User: The target is the protein-export protein SecB from Rhodospirillaceae.

Target sequence: MSEPTNAAGGGQEQPPLVINFQYARDVSFEAPHAPGIYMEMRSAPEISVNVDVQAHPIDEGRGLYEVRLKLGAEGKLGEKVAFIAELDYGAAVTVNASEDHRYPLLLVEAPRHMFPFARNILADMTRDGGFPPIVLQPIDFVALFRQRVQAAQQAKQAAGTPPAGGGNGGAA

Starting minibinder: GPSDRTARVTGEEEDGIVRFTAIMRDGDEEEELLFEIPTAFIDPNDPSLVERTIRYMLKLLFGEEYDVIYERQ

Predicted structure:
């Protein structure tokens, strides 16, 4: 089996990001009030969702990174938690871009490609749990990244207020 | 214009993370932003890399070109 010579003789149209393979790192589902919660279900649970993206080097010399797309979902019936679903979905990716573009590509572009698959896994988890399947709307990963920056800003502002009598005294 | 947008950036490295503080100016408006980039993705001792990375990141986040100036670490 020979490696096909790519058409890159005079071309340079390497994709900036290549998804090499994808995998579920962790799949977790629980229905803490089963079986009674199913008798109380008169409508679909109210869903709240949390999304996070992380990137870690595998082999920097080869431009090889792991991206983890973490999806969390909680379904509630009134005040009761009907289910909690968590997915840690990974991909090994190759970055064919300059060093300064690497991190944004991993946090924005990689999860765009991963999301449809992670979404289907989450839908299957909730269906198998006996609930209506969650079908997430598309996520704007640029907006998610922006929210992450803004959250860090808010955390710093809160931390700048001393928690318990400590202060930045201004003294040396 | 684009020349009205600057970002003065300082960074502190701790535990494999560089925590950047950017003082962003857009005309008469000034705003402080904080963000973290793992050292696996940025070398705080390479000012050119820091400036290019943050410029690209700000363009992605805000759709605007910022003149990024990285000051002492």
């Amino acid at each position: 089996m020979s490696e096909p010579t790519n058409a890159a003789g005079g071309g340079q149209e390497q994709p900036p990001l290549v998804i090499n393979f994808q995998y579920a790192r962790d799949v977790s589902f629980e229905a803490p009030h089963a079986p009674g919660i199913y008798m109380e279900m008169r409508s679909a649970p109210e869903i709240s969702v949390n999304v996070d993206v992380q990137a870690h080097p595998i082999d920097e010399g080869r431009g090889l990174y792991e991206v983890r797309l973490k999806l969390g979902a909680e379904g509630k019936l009134g005040e009761k938690v009907a289910f909690i679903a968590e997915l840690d979905y990974g991909a090994a990716v190759t970055v064919n871009a300059s060093e300064d573009h690497r991190y944004p590509l991993l946090l924005v572009e990689a999860p765009r490609h991963m999301f449809p698959f992670a979404r289907n896994i989450l839908a299957d988890m909730t269906r198998d749990g006996g609930f209506p399947p969650i079908v997430l709307q598309p996520i704007d990963f640029v907006a998610l990244f922006r929210q992450r920056v803004q959250a860090a800003q808010q955390a710093k502002q809160a931390a700048g207020t001393p928690p318990a009598g400590g202060g930045n005294g201004g003294a040396a | 214009g684009p020349s009205d947008r600057t970002a003065r950036v300082t960074g502190e490295e701790e535990d494999g993370i560089v925590r950047f503080t950017a003082i962003m100016r857009d005309g008469d408006e000034e705003e402080e932003l904080l963000f973290e980039i793992p050292t696996a993705f940025i070398d705080p001792n390479d000012p050119s890399l820091v400036e290019r990375t943050i410029r690209y990141m700000l363009k992605l986040l805000f759709g605007e070109e910022y003149d990024v100036i990285y000051e002492r670490q």

Reply: Nothing here is measured in a lab, as structures and outcomes alike are computer predictions.

User: How does changing the binder's Pro38 to Trp affect affinity?

Reply: It probably lowers it sharply. Pro38, on the third strand, rests against the target's Tyr103, and the variant has no reliable docked position. The bulky indole may not fit there. The starting design remains the current lead.

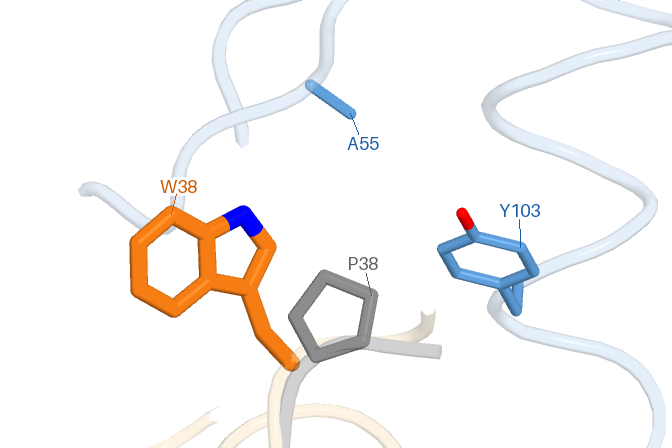
Pro38 to Trp near the target's Ala55 and Tyr103, with the old side chain gray, the new one orange and target residues blue. In every panel, a dashed line is a polar contact in that particular model; only those that persist from model to model count as bonds in the text.

User: Is Glu32 to Ala with Thr39 to Ala favourable or unfavourable?

Reply: Favourable, by prediction, so this becomes the current lead. Strand residue 32 trades a salt bridge to the target's Lys156 for packing on Val149, while loop residue 39 makes no lasting contact either way. The binder shifts, pairing its Glu31 with the target's Arg146 and forming a backbone hydrogen bond from its Leu34 to Phe145. Neither change can be credited alone.

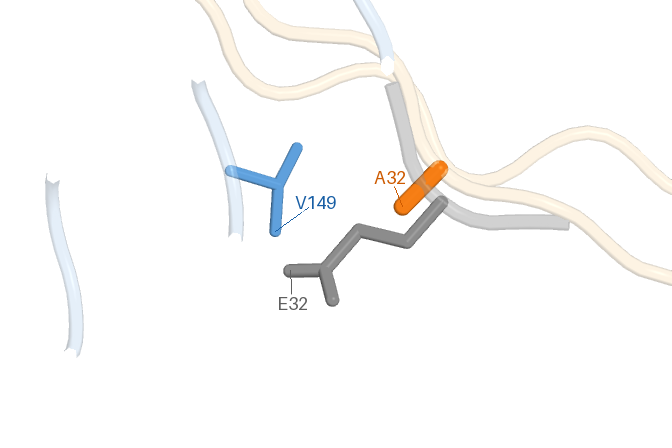
Glu32 to Ala beside the target's Val149, with the old binder overlaid on the new pose.

User: With Gly1 to Pro, Thr21 to Asp and Ala40 to Pro, would binding suffer?

Reply: No, predicted binding improves, and all three join the current lead. On the second strand, Asp21 forms a salt bridge with the target's Lys156, where Thr had no stable partner. Loop residue 40 goes from grazing the target's Glu60 to packing on Pro57, while residue 1 stays uninvolved. The binder moves again, its Glu31 now hydrogen-bonding to the target's Gln150 and its Ala32 meeting Gln153.

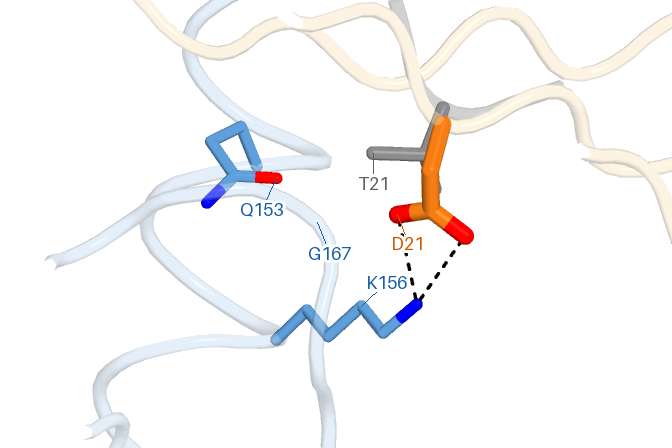
Thr21 to Asp near the target's Gln153, Lys156 and Gly167, with the old binder overlaid on the new pose.

User: Does Leu34 to Gln help, hurt or make no difference?

Reply: It hurts predicted binding badly. Leu34, on the third strand, lies against the target's Ala152, Gln153 and Lys156. Gln only brushes Phe145, Arg148 and Val149 as the binder slides and loses its Asp21 salt bridge. A nonpolar side chain seems to hold the strand in place along this helix.

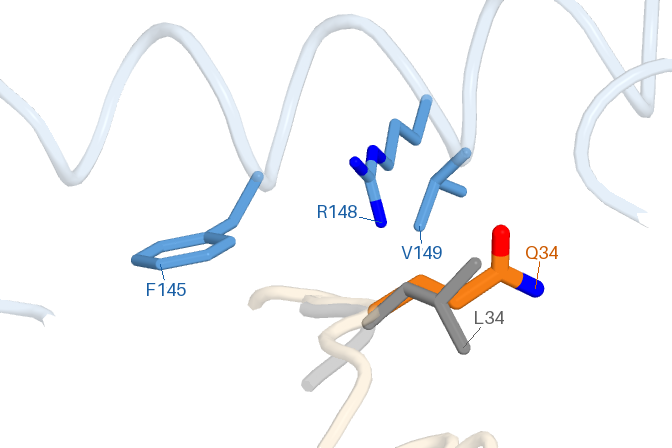
Leu34 to Gln near the target's Phe145, Arg148 and Val149, with the old binder overlaid on the new pose.

User: Do Asp21 to Tyr, Phe35 to Val and Tyr56 to Glu together hurt binding?

Reply: Yes, severely in the prediction, which finds no convincing pose. They remove the charge facing the target's Lys156, the strand's ring on Val149, and the helix's ring on His101 and Pro104. Any of these losses could be responsible.

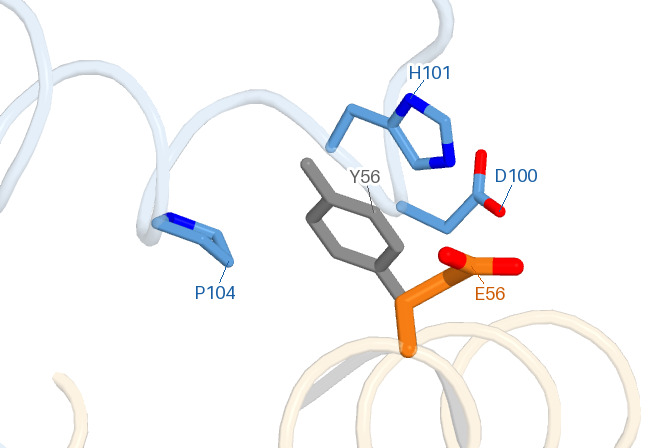
Tyr56 to Glu near the target's Asp100, His101 and Pro104, with the variant overlaid on the earlier pose.

User: What does Pro40 to Lys do to affinity?

Reply: It probably lowers it. Lys still touches the target's Pro57, but the binder shifts and loses its links to Lys156 and Gln150. Proline's stiffness may help this loop maintain the current lead's pose.

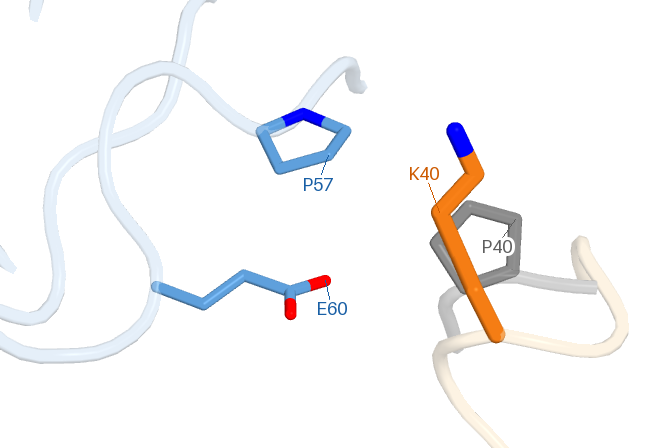
Pro40 to Lys beside the target's Pro57 and Glu60.

User: Is combining Ile23 to Val, Pro38 to Ala and Tyr56 to Thr favourable?

Reply: It is predicted to be strongly unfavourable. Strand residue 23 has no regular target contact either way, but Ala38 hardly reaches the target's Tyr103. Thr56 keeps the target's His101 and gains a hydrogen bond to Asp100, yet loses Pro104. Reduced packing plausibly outweighs the new bond, though no single change is isolated.

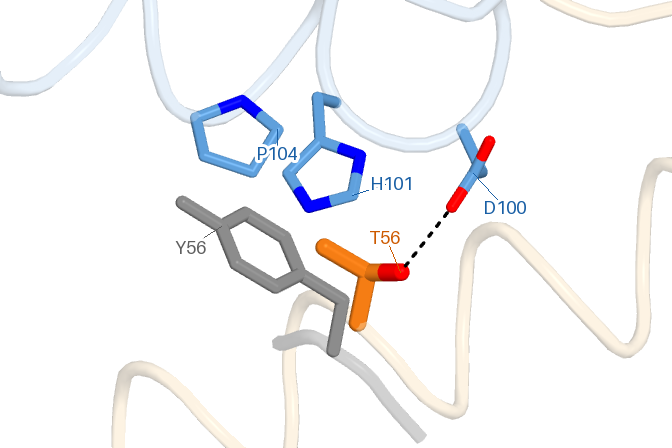
Tyr56 to Thr near the target's Asp100, His101 and Pro104.

User: If Glu71 became Thr, would binding suffer?

Reply: No, it is expected to hold steady. Neither side chain on this fourth strand engages the target consistently, and the current lead stays.

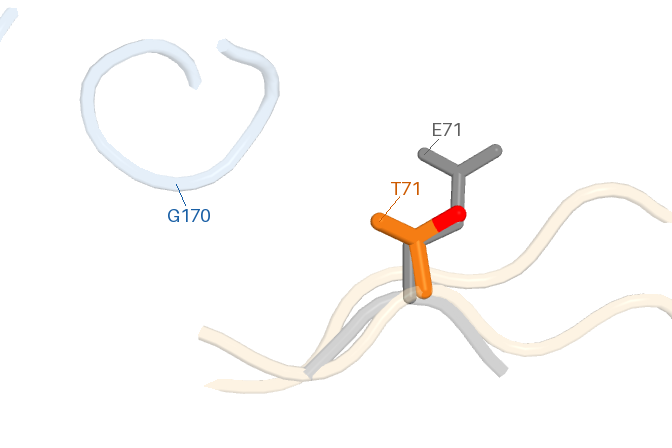
Glu71 to Thr, shown with the target's Gly170.

User: How would you rate Glu36 to Ile with Phe62 to Trp?

Reply: Neutral in the prediction, so neither is kept. Strand residue 36 only skims the target's Tyr103 and Ala152 in both forms. On the helix, Trp62 keeps the packing on the target's Arg146 and adds Val149 and Gln150. Meanwhile, binder residues 31 to 33 lose contacts with Gln150 and Gln153, perhaps cancelling the gain.

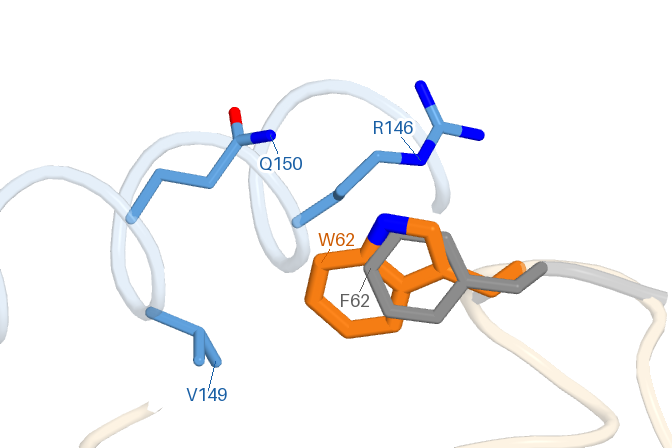
Phe62 to Trp beside the target's Arg146, Val149 and Gln150.

User: Does Phe35 to Tyr with Phe41 to Glu hurt binding?

Reply: Yes, the predicted loss is large. Tyr35 no longer holds the target's Val149. Phe41, in a loop, fills a pocket lined by the target's Ala55, His56, Pro57, Tyr65, Arg102, Tyr103 and Leu106. Glu makes polar bonds to Tyr65 and Arg102, but abandons most of that packing and sits near the like-charged Glu60. The binder shifts, and either change could contribute.

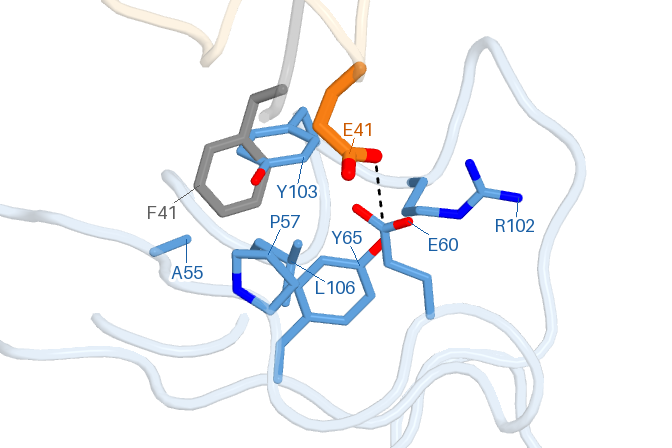
Phe41 to Glu among the target's Ala55, Pro57, Glu60, Tyr65, Arg102, Tyr103 and Leu106.

User: How do Leu33 to Glu, Leu34 to Ala and Pro40 to Ala change affinity?

Reply: They probably lower it greatly, and no dependable pose emerges. A charge replaces the leucine on the target's Val149 and Gln150, the leucine on Ala152, Gln153 and Lys156 shrinks, and the proline on Pro57 goes. Lost nonpolar packing is a likely cause.

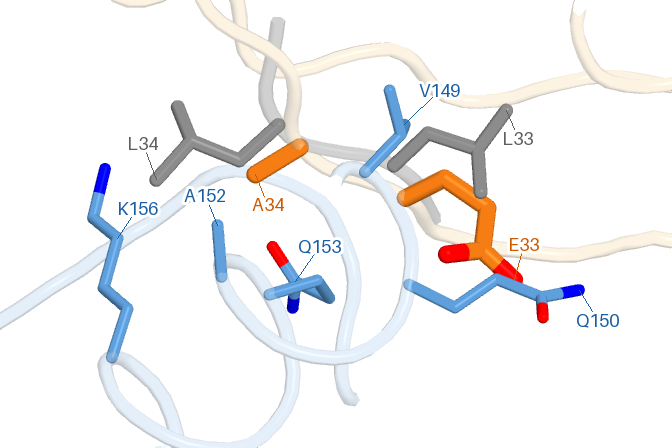
Leu33 to Glu and Leu34 to Ala near the target's Val149, Gln150, Ala152, Gln153 and Lys156, with the variant overlaid on the earlier pose.

User: Is Asp21 to Gln favourable or unfavourable?

Reply: Strongly unfavourable, as modelled. The salt bridge to the target's Lys156 disappears, Gln merely grazes Gln153, and the neighbouring strand loses contacts too. This single change suggests that the negative charge helps anchor the pose.

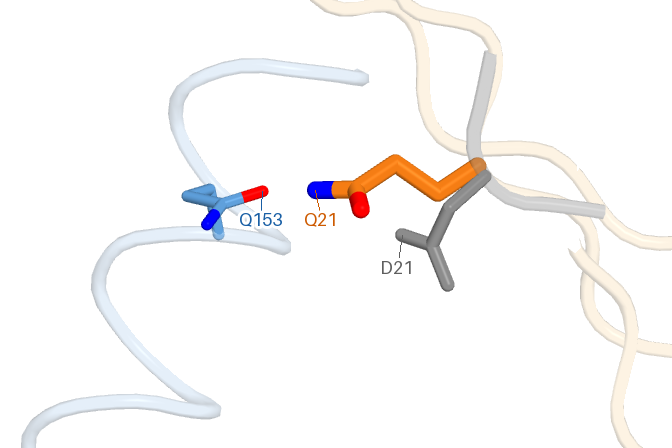
Asp21 to Gln near the target's Gln153, with the old binder overlaid on the new pose.

User: Would binding suffer with Met57 to Phe and Phe62 to Ile?

Reply: Yes, it is predicted to weaken. Both sit on the binder's helix. Phe57 meets the same target residues as Met, namely Tyr103, Pro104 and Phe145, whereas Ile62 scarcely reaches Arg146. Losing the flat ring against arginine may be the cost, though Phe57 could also fit poorly.

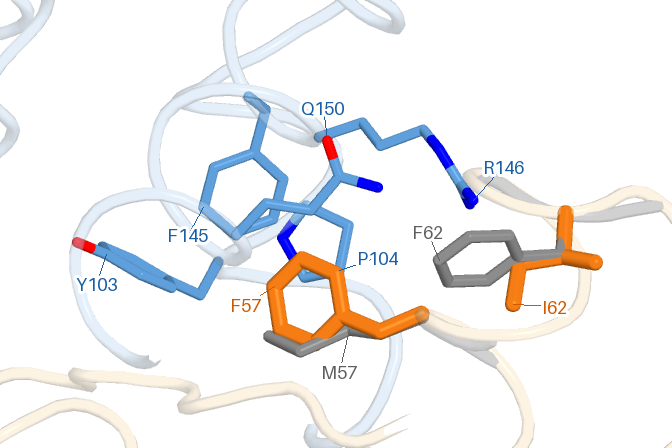
Met57 to Phe and Phe62 to Ile near the target's Tyr103, Pro104, Phe145, Arg146 and Gln150.

User: Rate Leu33 to Val: helps, hurts or neutral?

Reply: It helps predicted binding and enters the current lead. Val33 keeps the target's Val149 but lets go of Gln150. The binder's Leu61 now reaches Val149 too, while its Met57 leaves Tyr103. Valine suits strands, and its smaller size may let the helix settle closer.

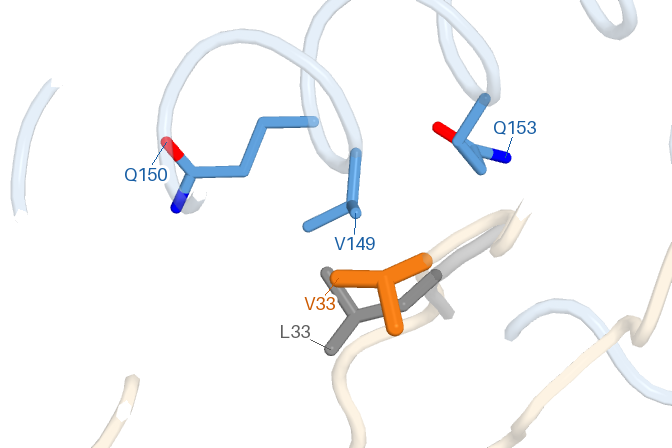
Leu33 to Val near the target's Val149, Gln150 and Gln153.

User: Does Glu36 to Pro with Phe62 to Val hurt binding?

Reply: Yes, heavily, according to the prediction. Pro36 gains packing on the target's Ala152, but Val62 loses Arg146, and the backbone hydrogen bond from the binder's Leu34 to the target's Val149 breaks. Proline may distort the strand, and the missing ring may add to the damage.

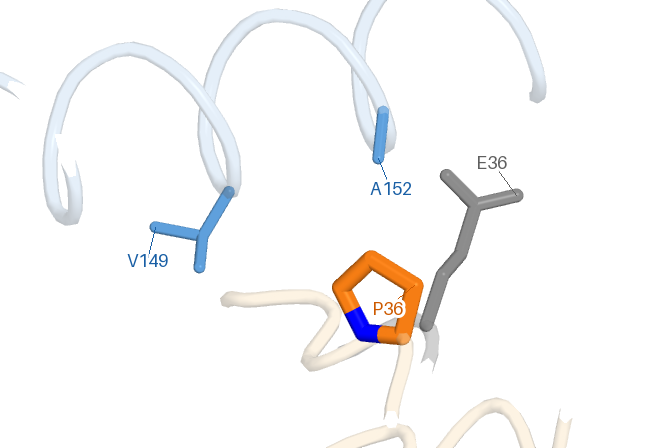
Glu36 to Pro beside the target's Val149 and Ala152.

User: How does Glu31 to Gln change affinity?

Reply: It probably leaves it unchanged, and the current lead stays. This strand residue's hydrogen bond to the target's Gln150 fades to a light touch, so that bond appears dispensable.

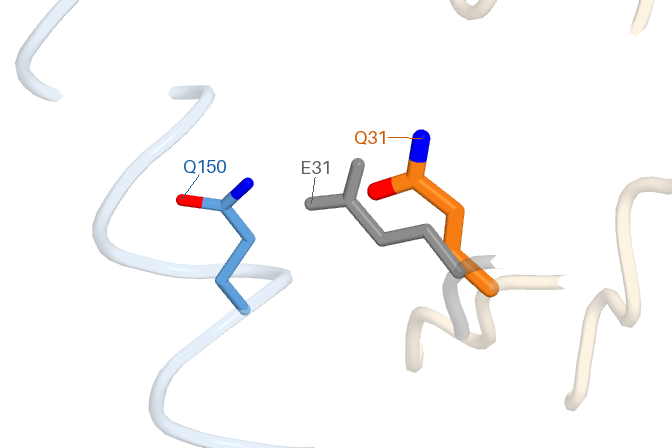
Glu31 to Gln beside the target's Gln150.

User: Which design is best overall, and what does this target want?

Reply: The best carries Gly1 to Pro, Thr21 to Asp, Glu32 to Ala, Leu33 to Val, Thr39 to Ala and Ala40 to Pro. Its interface is confidently modelled, and it is predicted to bind far better than the start.

Final sequence: PPSDRTARVTGEEEDGIVRFDAIMRDGDEEEAVLFEIPAPFIDPNDPSLVERTIRYMLKLLFGEEYDVIYERQ

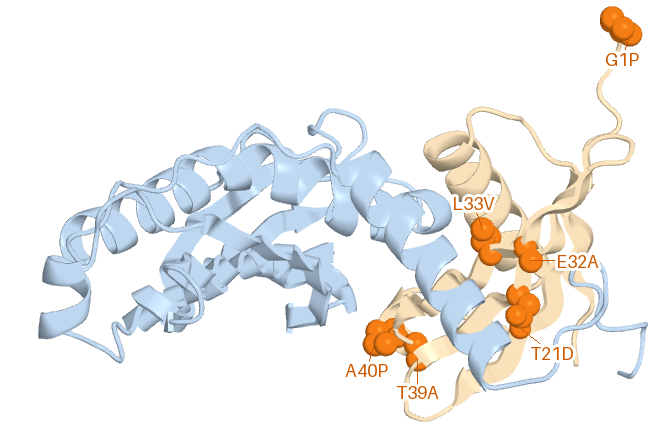
The final complex, with the target pale blue, the binder pale orange and side chains that differ from the start as orange spheres.

The predictions favour a mostly nonpolar strand along the target's helix from Val149 to Lys156, with compact Val33 and hydrophobic Leu34, anchored by negatively charged Asp21 facing Lys156. They also favour Pro38 against the target's Tyr103 and Pro40 against Pro57. Single changes support each of these.

Evidence for the binder's aromatic residues comes only from combined changes. It points to Phe35 on the target's Val149, Phe41 in the pocket around Tyr65 and Tyr103, Tyr56 on His101 and Pro104, and Phe or Trp at position 62 on Arg146. Binder positions 31 and 71 look tolerant.

The predictions argue against bulk at binder position 38, a polar residue at 34, lysine at 40, removing the charge at 21, and trading aromatic packing for polar bonds.